# Mutating a minibinder against an anti-sigma factor antagonist

The target is an anti-sigma factor antagonist from Verrucomicrobiota.

Target sequence: MIEIERPIFSLARRREMHHSRLLTNMSLPSPRNVLPLEGQIDLNVSAKVADSLAQLIKEKPARLVVDLSGVNYIDSSGLAVLINGMRDMEDFGGIFILAGVRDEVRPILESARLENFFLIFPSVDEALAAP

Starting binder sequence: DDDDDEDDEDREEREIADLEYILPLIREIMERRERRARRAGRNLGPDERRELERIQRRRQRQAYQIYRAFKRLLEQLERRRRRRQ

This is the structural model for those sequences.
Amino acid sequence: MIEIERPIFSLARRREMHHSRLLTNMSLPSPRNVLPLEGQIDLNVSAKVADSLAQLIKEKPARLVVDLSGVNYIDSSGLAVLINGMRDMEDFGGIFILAGVRDEVRPILESARLENFFLIFPSVDEALAAP
Amino acid sequence: DDDDDEDDEDREEREIADLEYILPLIREIMERRERRARRAGRNLGPDERRELERIQRRRQRQAYQIYRAFKRLLEQLERRRRRRQ
Repeated sequence: MIEIERPIFSLARRREMHHSRLLTNMSLPSPRNVLPLEGQIDLNVSAKVADSLAQLIKEKPARLVVDLSGVNYIDSSGLAVLINGMRDMEDFGGIFILAGVRDEVRPILESARLENFFLIFPSVDEALAAP
Repeated sequence: DDDDDEDDEDREEREIADLEYILPLIREIMERRERRARRAGRNLGPDERRELERIQRRRQRQAYQIYRAFKRLLEQLERRRRRRQ
């Protein structure tokens, strides 16, 4: 099944993952394919973010979600890290997703026209449940 | 009481370096997406292939607009750097 407005691969079974995810959340670990970020994503933290992305991407997940719901600012160093992560995911056919983009960050993405370059969902739960 | 101007210059040099890194990344992503679309199209009928090509053209236009926006920003920063010298 090929969905032309989305990545070439179909992900229609997300609902079963959502039910399974509720049981995992009772133990409160971060899912392996979600990277939560917080604060300002700038030069001071960009190397650490890049390292965290690289560790997650090494396992070649079908989907990687960067949770931006705690992020109130991002500069060019942060954008470079995110774009590089998307390139690395696409290299093996994985899907790179941003979730929870806040009103403080959305204009930054829109001014660079990146809101259509990245796949963006309002929340991590929606990003994980999407078909 | 110190180097606020030097901090601004350091920030600009960092932004220039980041943009010089981002531009070829965007170009690489565009090229990879083109190759993937061609592979996917080999197994599609004519109507499905036309639809894939339409969507791919839109994605490539959007990515090219991003590339141009970053290139203009880089050129602006480079002009500011030259004026400081």

Nothing here is measured: every structure and every effect on binding is a model's prediction.

## L25Y and R33M

In the binder's first helix, L25 rests against target I83, N84 and R87, and R33 forms a salt bridge with target E90. If we make L25Y and R33M, do we lose affinity?

Yes, predicted affinity falls sharply, and the candidate has no reliable bound structure. Tyrosine may be too bulky for leucine's place, and methionine cannot form the salt bridge, so either mutation could be responsible. The starting design remains the parent.

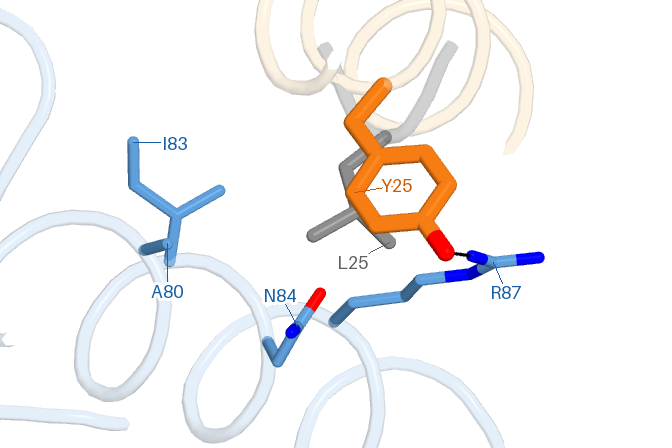
Binder L25Y beside target A80, I83, N84 and R87, with the old side chain gray, the new one orange and target residues blue. In every panel, a dashed line is a polar contact in that particular model; the text counts only contacts that most of the models share.

## L25Y and R36H

Binder L25 again starts against target I83, N84 and R87, while R36, farther along the helix, only grazes target I8, E90 and G93. What is the call on L25Y with R36H: keep, cut, or indifferent?

Cut; predicted binding worsens greatly, with no dependable placement on the target. This candidate retains R33, which makes the shared tyrosine the likelier culprit, though it is never tried alone.

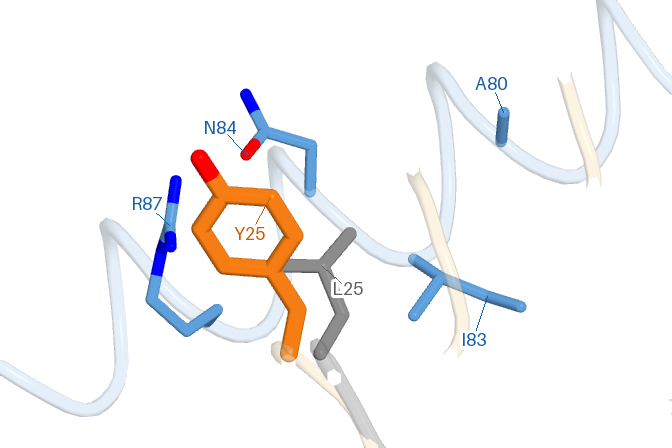
Binder L25Y, overlaid on the parent's pose, with target A80, I83, N84 and R87.

## L25K and E51I

Binder L25 meets target I83, N84 and R87, whereas E51, in the second helix, has no lasting contact. Can you tell me whether L25K with E51I damages the interface?

Yes, predicted binding suffers badly, and no convincing complex emerges. Lysine would put a positive charge between the target's nonpolar I83 and positive R87, a plausible cause, although E51I may contribute. Both mutations are dropped.

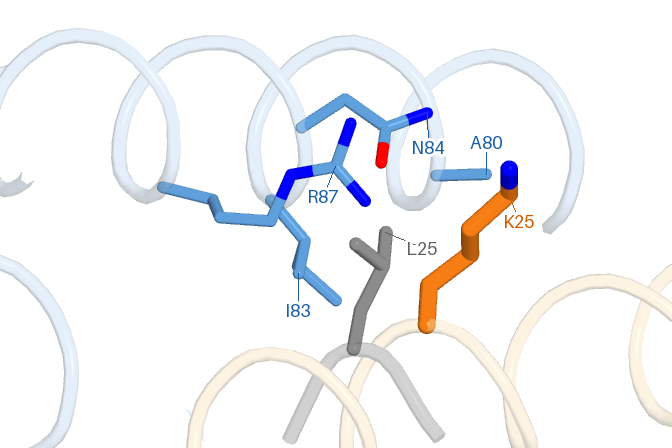
Binder L25K with target A80, I83, N84 and R87.

## E28Q and I29E

On the first helix, binder E28 lies along target R87 and pairs with its charge, while I29 sits against target R87 and F117. Do E28Q and I29E weaken or strengthen binding?

They weaken it greatly in the prediction, leaving the bound arrangement uncertain, and the parent stays. Glutamine gives up the salt bridge, and glutamate brings a charge to an aromatic surface that probably prefers hydrocarbon. The two effects cannot be separated.

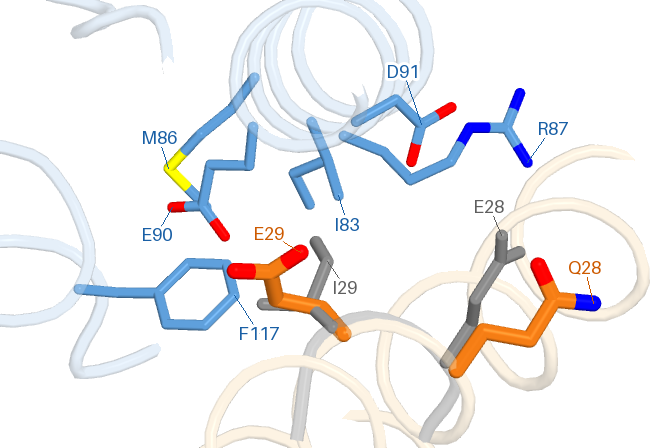
Binder I29E and E28Q, overlaid on the parent's pose, with target I83, M86, R87, E90, D91 and F117.

## L25V and I29V

Binder L25 covers target I83, N84 and R87, and I29 covers R87 and F117. If we make L25V and I29V, do we lose affinity?

No, predicted affinity holds, though the parent is not replaced. V25 loses N84 but keeps its other partners, and V29 keeps both. Binder I22 now reaches target L79, M30 meets target F117, and R33 hydrogen-bonds to the F117 backbone. These positions apparently tolerate smaller side chains that remain nonpolar.

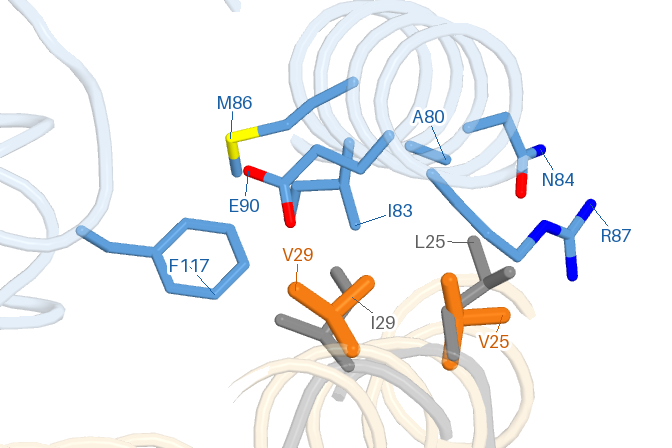
Binder I29V and L25V with target A80, I83, N84, M86, R87, E90 and F117.

## I22F and Q65Y

Binder I22, in the first helix, sits against target A80, and Q65, in the second, just brushes target R113. Are I22F and Q65Y a keep, a cut, or a matter of indifference?

A cut; modelled binding is far worse, and the binder finds no trustworthy position. Facing a residue as small as alanine, the helix probably lies close to the target, leaving little room for a rigid ring. Q65Y could also play a part.

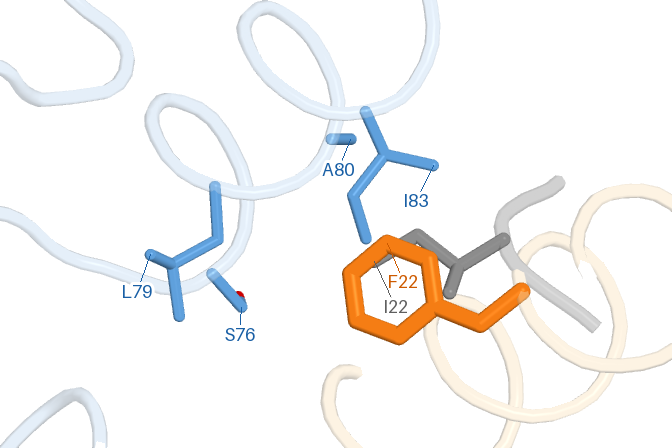
Binder I22F with target S76, L79, A80 and I83.

## R58K and Q65L

In the binder's second helix, R58 makes no persistent contact and Q65 skims target R113. Would R58K with Q65L damage the interface?

No, binding is predicted to hold, and the parent is unchanged. K58 preserves the charge and stays unengaged, while L65 skims R113 as before. Neither position seems to carry much of the interface.

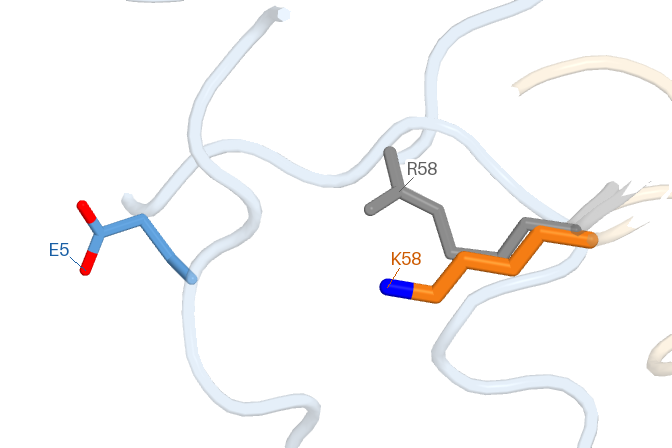
Binder R58K with target E5.

## I22F and R58M

Binder I22 leans on target A80, while R58 has no regular partner. Does combining I22F with R58M weaken or strengthen binding?

It weakens predicted binding severely, with no credible docked structure, so the candidate is set aside. Phenylalanine at 22 now accompanies a large loss with different companion mutations, which supports the inference that it crowds the site.

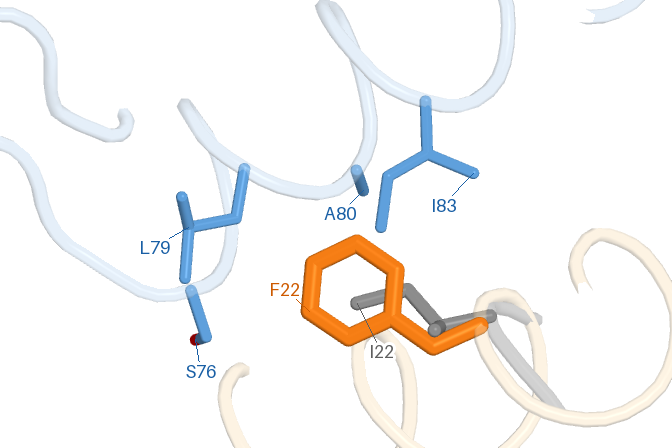
Binder I22F, overlaid on the parent's pose, with target S76, L79, A80 and I83.

## R32I and I55V

Binder R32, in the first helix, touches target D91 and forms a salt bridge with it. I55, in the second, has no stable contact. If we make R32I and I55V, do we lose affinity?

No, we gain a great deal of predicted affinity, and this candidate becomes the parent. I32 lies against target R87, E90 and D91, while V55 stays clear. Charged side chains have hydrocarbon stems, and covering these may be worth more than an exposed salt bridge. Removing arginine may also ease repulsion from R87. The contacts point toward R32I, but neither mutation is tested alone.

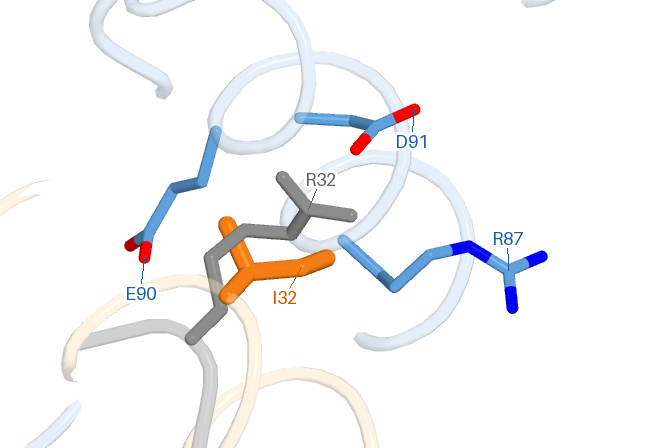
Binder R32I with target R87, E90 and D91.

## I22E and A69V

In the new parent, binder I22 contacts target A80 and I83, and A69, in the second helix, has no consistent partner. What is the call on I22E with A69V: keep, cut, or indifferent?

Cut; predicted binding drops steeply, and the binder shifts. E22 still meets A80 and I83 and is modelled with a hydrogen bond to the A80 backbone, while V69 reaches target R113. However, binder D18 loses its packing against target S77, and I32 against target R87. Burying a carboxylate on this nonpolar patch probably costs more than the new contacts repay, though V69 may share the blame.

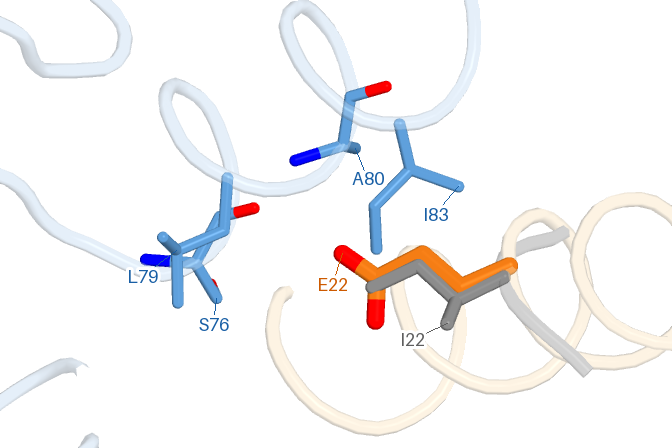
Binder I22E with target S76, L79, A80 and I83, the old binder superimposed on the new pose.

## Q65A and I66V

On the second helix, binder Q65 grazes target R113, and I66 nestles against the target loop residues R113, L114 and F117. Can you tell me whether Q65A with I66V damages the interface?

No, predicted binding benefits, and both mutations pass into the next parent. A65 and V66 keep the same partners, so the local contacts do not explain the gain. Elsewhere, binder I26 meets target I83, R36 hydrogen-bonds to the backbone of target D91, and R59 forms a salt bridge with target E90. The smaller pair may let the helices settle more snugly.

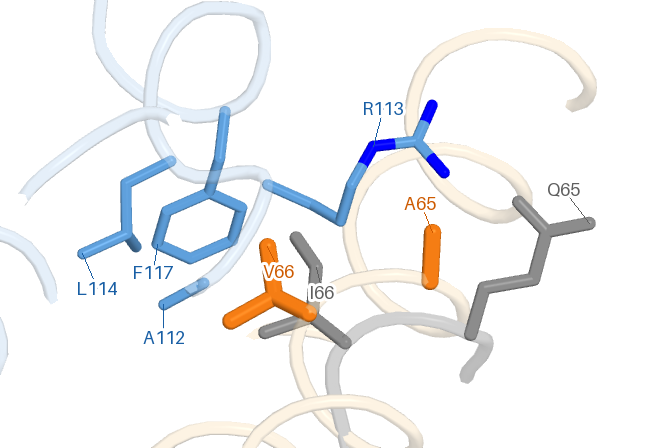
Binder I66V and Q65A with target A112, R113, L114 and F117.

## L19F and I22M

In the first helix, binder L19 has no sustained contact, and I22 rests on target A80 and I83. Do L19F and I22M weaken or strengthen binding?

Neither; predicted binding is steady, and the parent stays. The binder moves, with F19 touching target F9 and S76, and M22 adding target L79. Binder R36 meets target F92 and A69 meets target R113, but binder R72 also approaches R113, and their like charges may offset the added packing. Flexible, nonpolar methionine seems to fit where a ring or a charge does not.

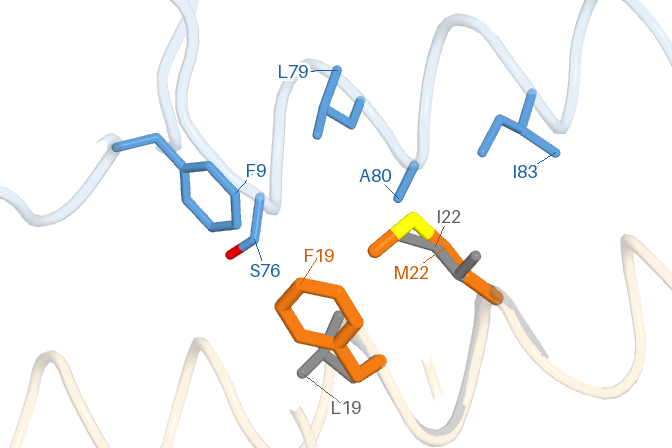
Binder I22M and L19F with target F9, S76, L79, A80 and I83, the old binder superimposed on the new pose.

## I22M and L73H

Binder I22 sits on target A80 and I83, while L73, in the second helix, has no firm contact. If we make I22M and L73H, do we lose affinity?

No, computed affinity is about the same, so we stay with the parent. M22 again extends to target L79, H73 remains unengaged, and binder R36 loses its hydrogen bond to target D91. Methionine looks acceptable here, without evident advantage.

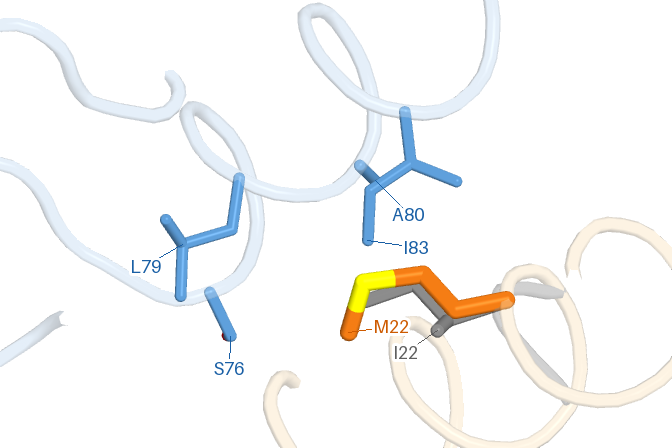
Binder I22M with target S76, L79, A80 and I83.

## Q62V and L73H

In the second helix, binder Q62 lies against target N116, and L73 has no regular partner. Should we keep Q62V with L73H, cut it, or be indifferent?

Indifferent; predicted binding is flat, and the parent stands. V62 touches target F117 as well as N116, H73 gains no partner, and the bond from binder R36 to target D91 disappears. Position 62 apparently accepts either polar or nonpolar character.

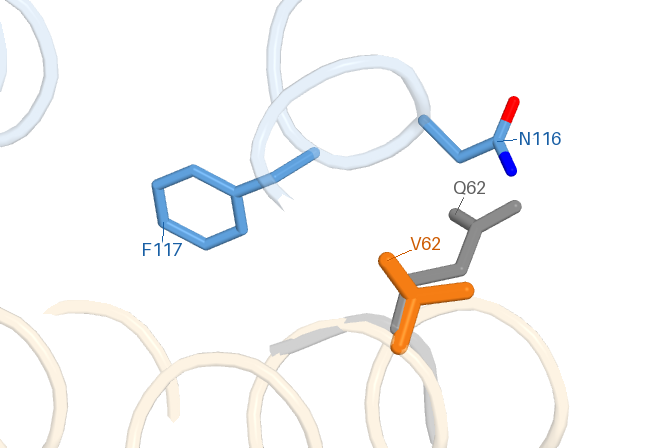
Binder Q62V with target N116 and F117.

## R27K and V55R

Neither R27 in the binder's first helix nor V55 in its second keeps contact with the target. Would R27K with V55R damage the interface?

No, modelled binding holds level, and neither mutation is adopted. Both new side chains stay off the target. This tolerance at 55 further suggests that R32I drives the earlier large gain.

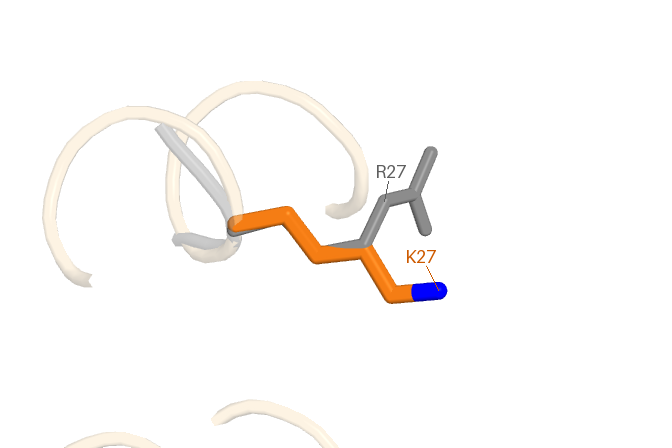
Binder R27K, the old binder superimposed on the new pose, with no target residue near enough to draw.

## Y21L and M30A

In the first helix, binder Y21 rests on target A80 and hydrogen-bonds to target N84, while M30 has no steady partner. Do Y21L and M30A weaken or strengthen binding?

Neither; the prediction hardly moves, and the parent is retained. L21 loses tyrosine's contacts, A30 makes none, and binder R36 lets go of the target D91 backbone. These hydrogen bonds seem dispensable, perhaps because water can replace them.

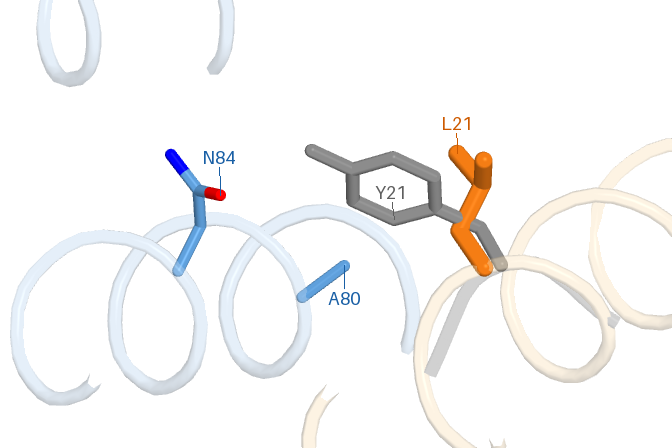
Binder Y21L with target A80 and N84.

## The best design

The best design carries R32I, I55V, Q65A and I66V. It is predicted to bind far better than the start, with a confidently modelled interface.

Final binder sequence: DDDDDEDDEDREEREIADLEYILPLIREIMEIRERRARRAGRNLGPDERRELERVQRRRQRQAYAVYRAFKRLLEQLERRRRRRQ

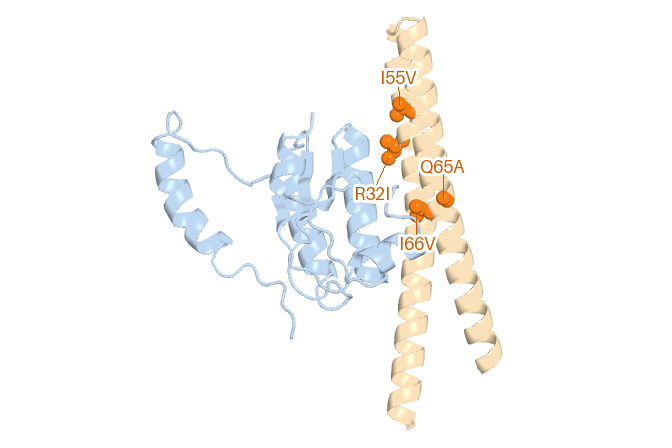
The final complex, with the target pale blue, the binder pale orange and side chains that differ from the start as orange spheres.

## What does this target want from a binder?

The predictions favor modest nonpolar side chains at binder positions 22, 25 and 29, facing target A80, I83, M86, R87 and F117. Isoleucine or methionine suits 22, leucine or valine suits 25, and isoleucine or valine suits 29. Aromatic rings at 22 or 25, and charges at any of these positions, accompany large predicted losses and are best avoided.

They also favor isoleucine at 32, across target R87, E90 and D91, and the small A65 and V66 pair beside the target's R113 to F117 loop. Binder F70, never mutated, covers target L79, I83, A112 and L114.

Around this core, the best model keeps binder D18 hydrogen-bonded to target S76 and S77, E28 paired with target R87, and R33 and R59 paired with target E90, though their individual worth is untested. Positions 21 and 62 appear more forgiving, and extra contacts alone do not reliably improve predicted binding.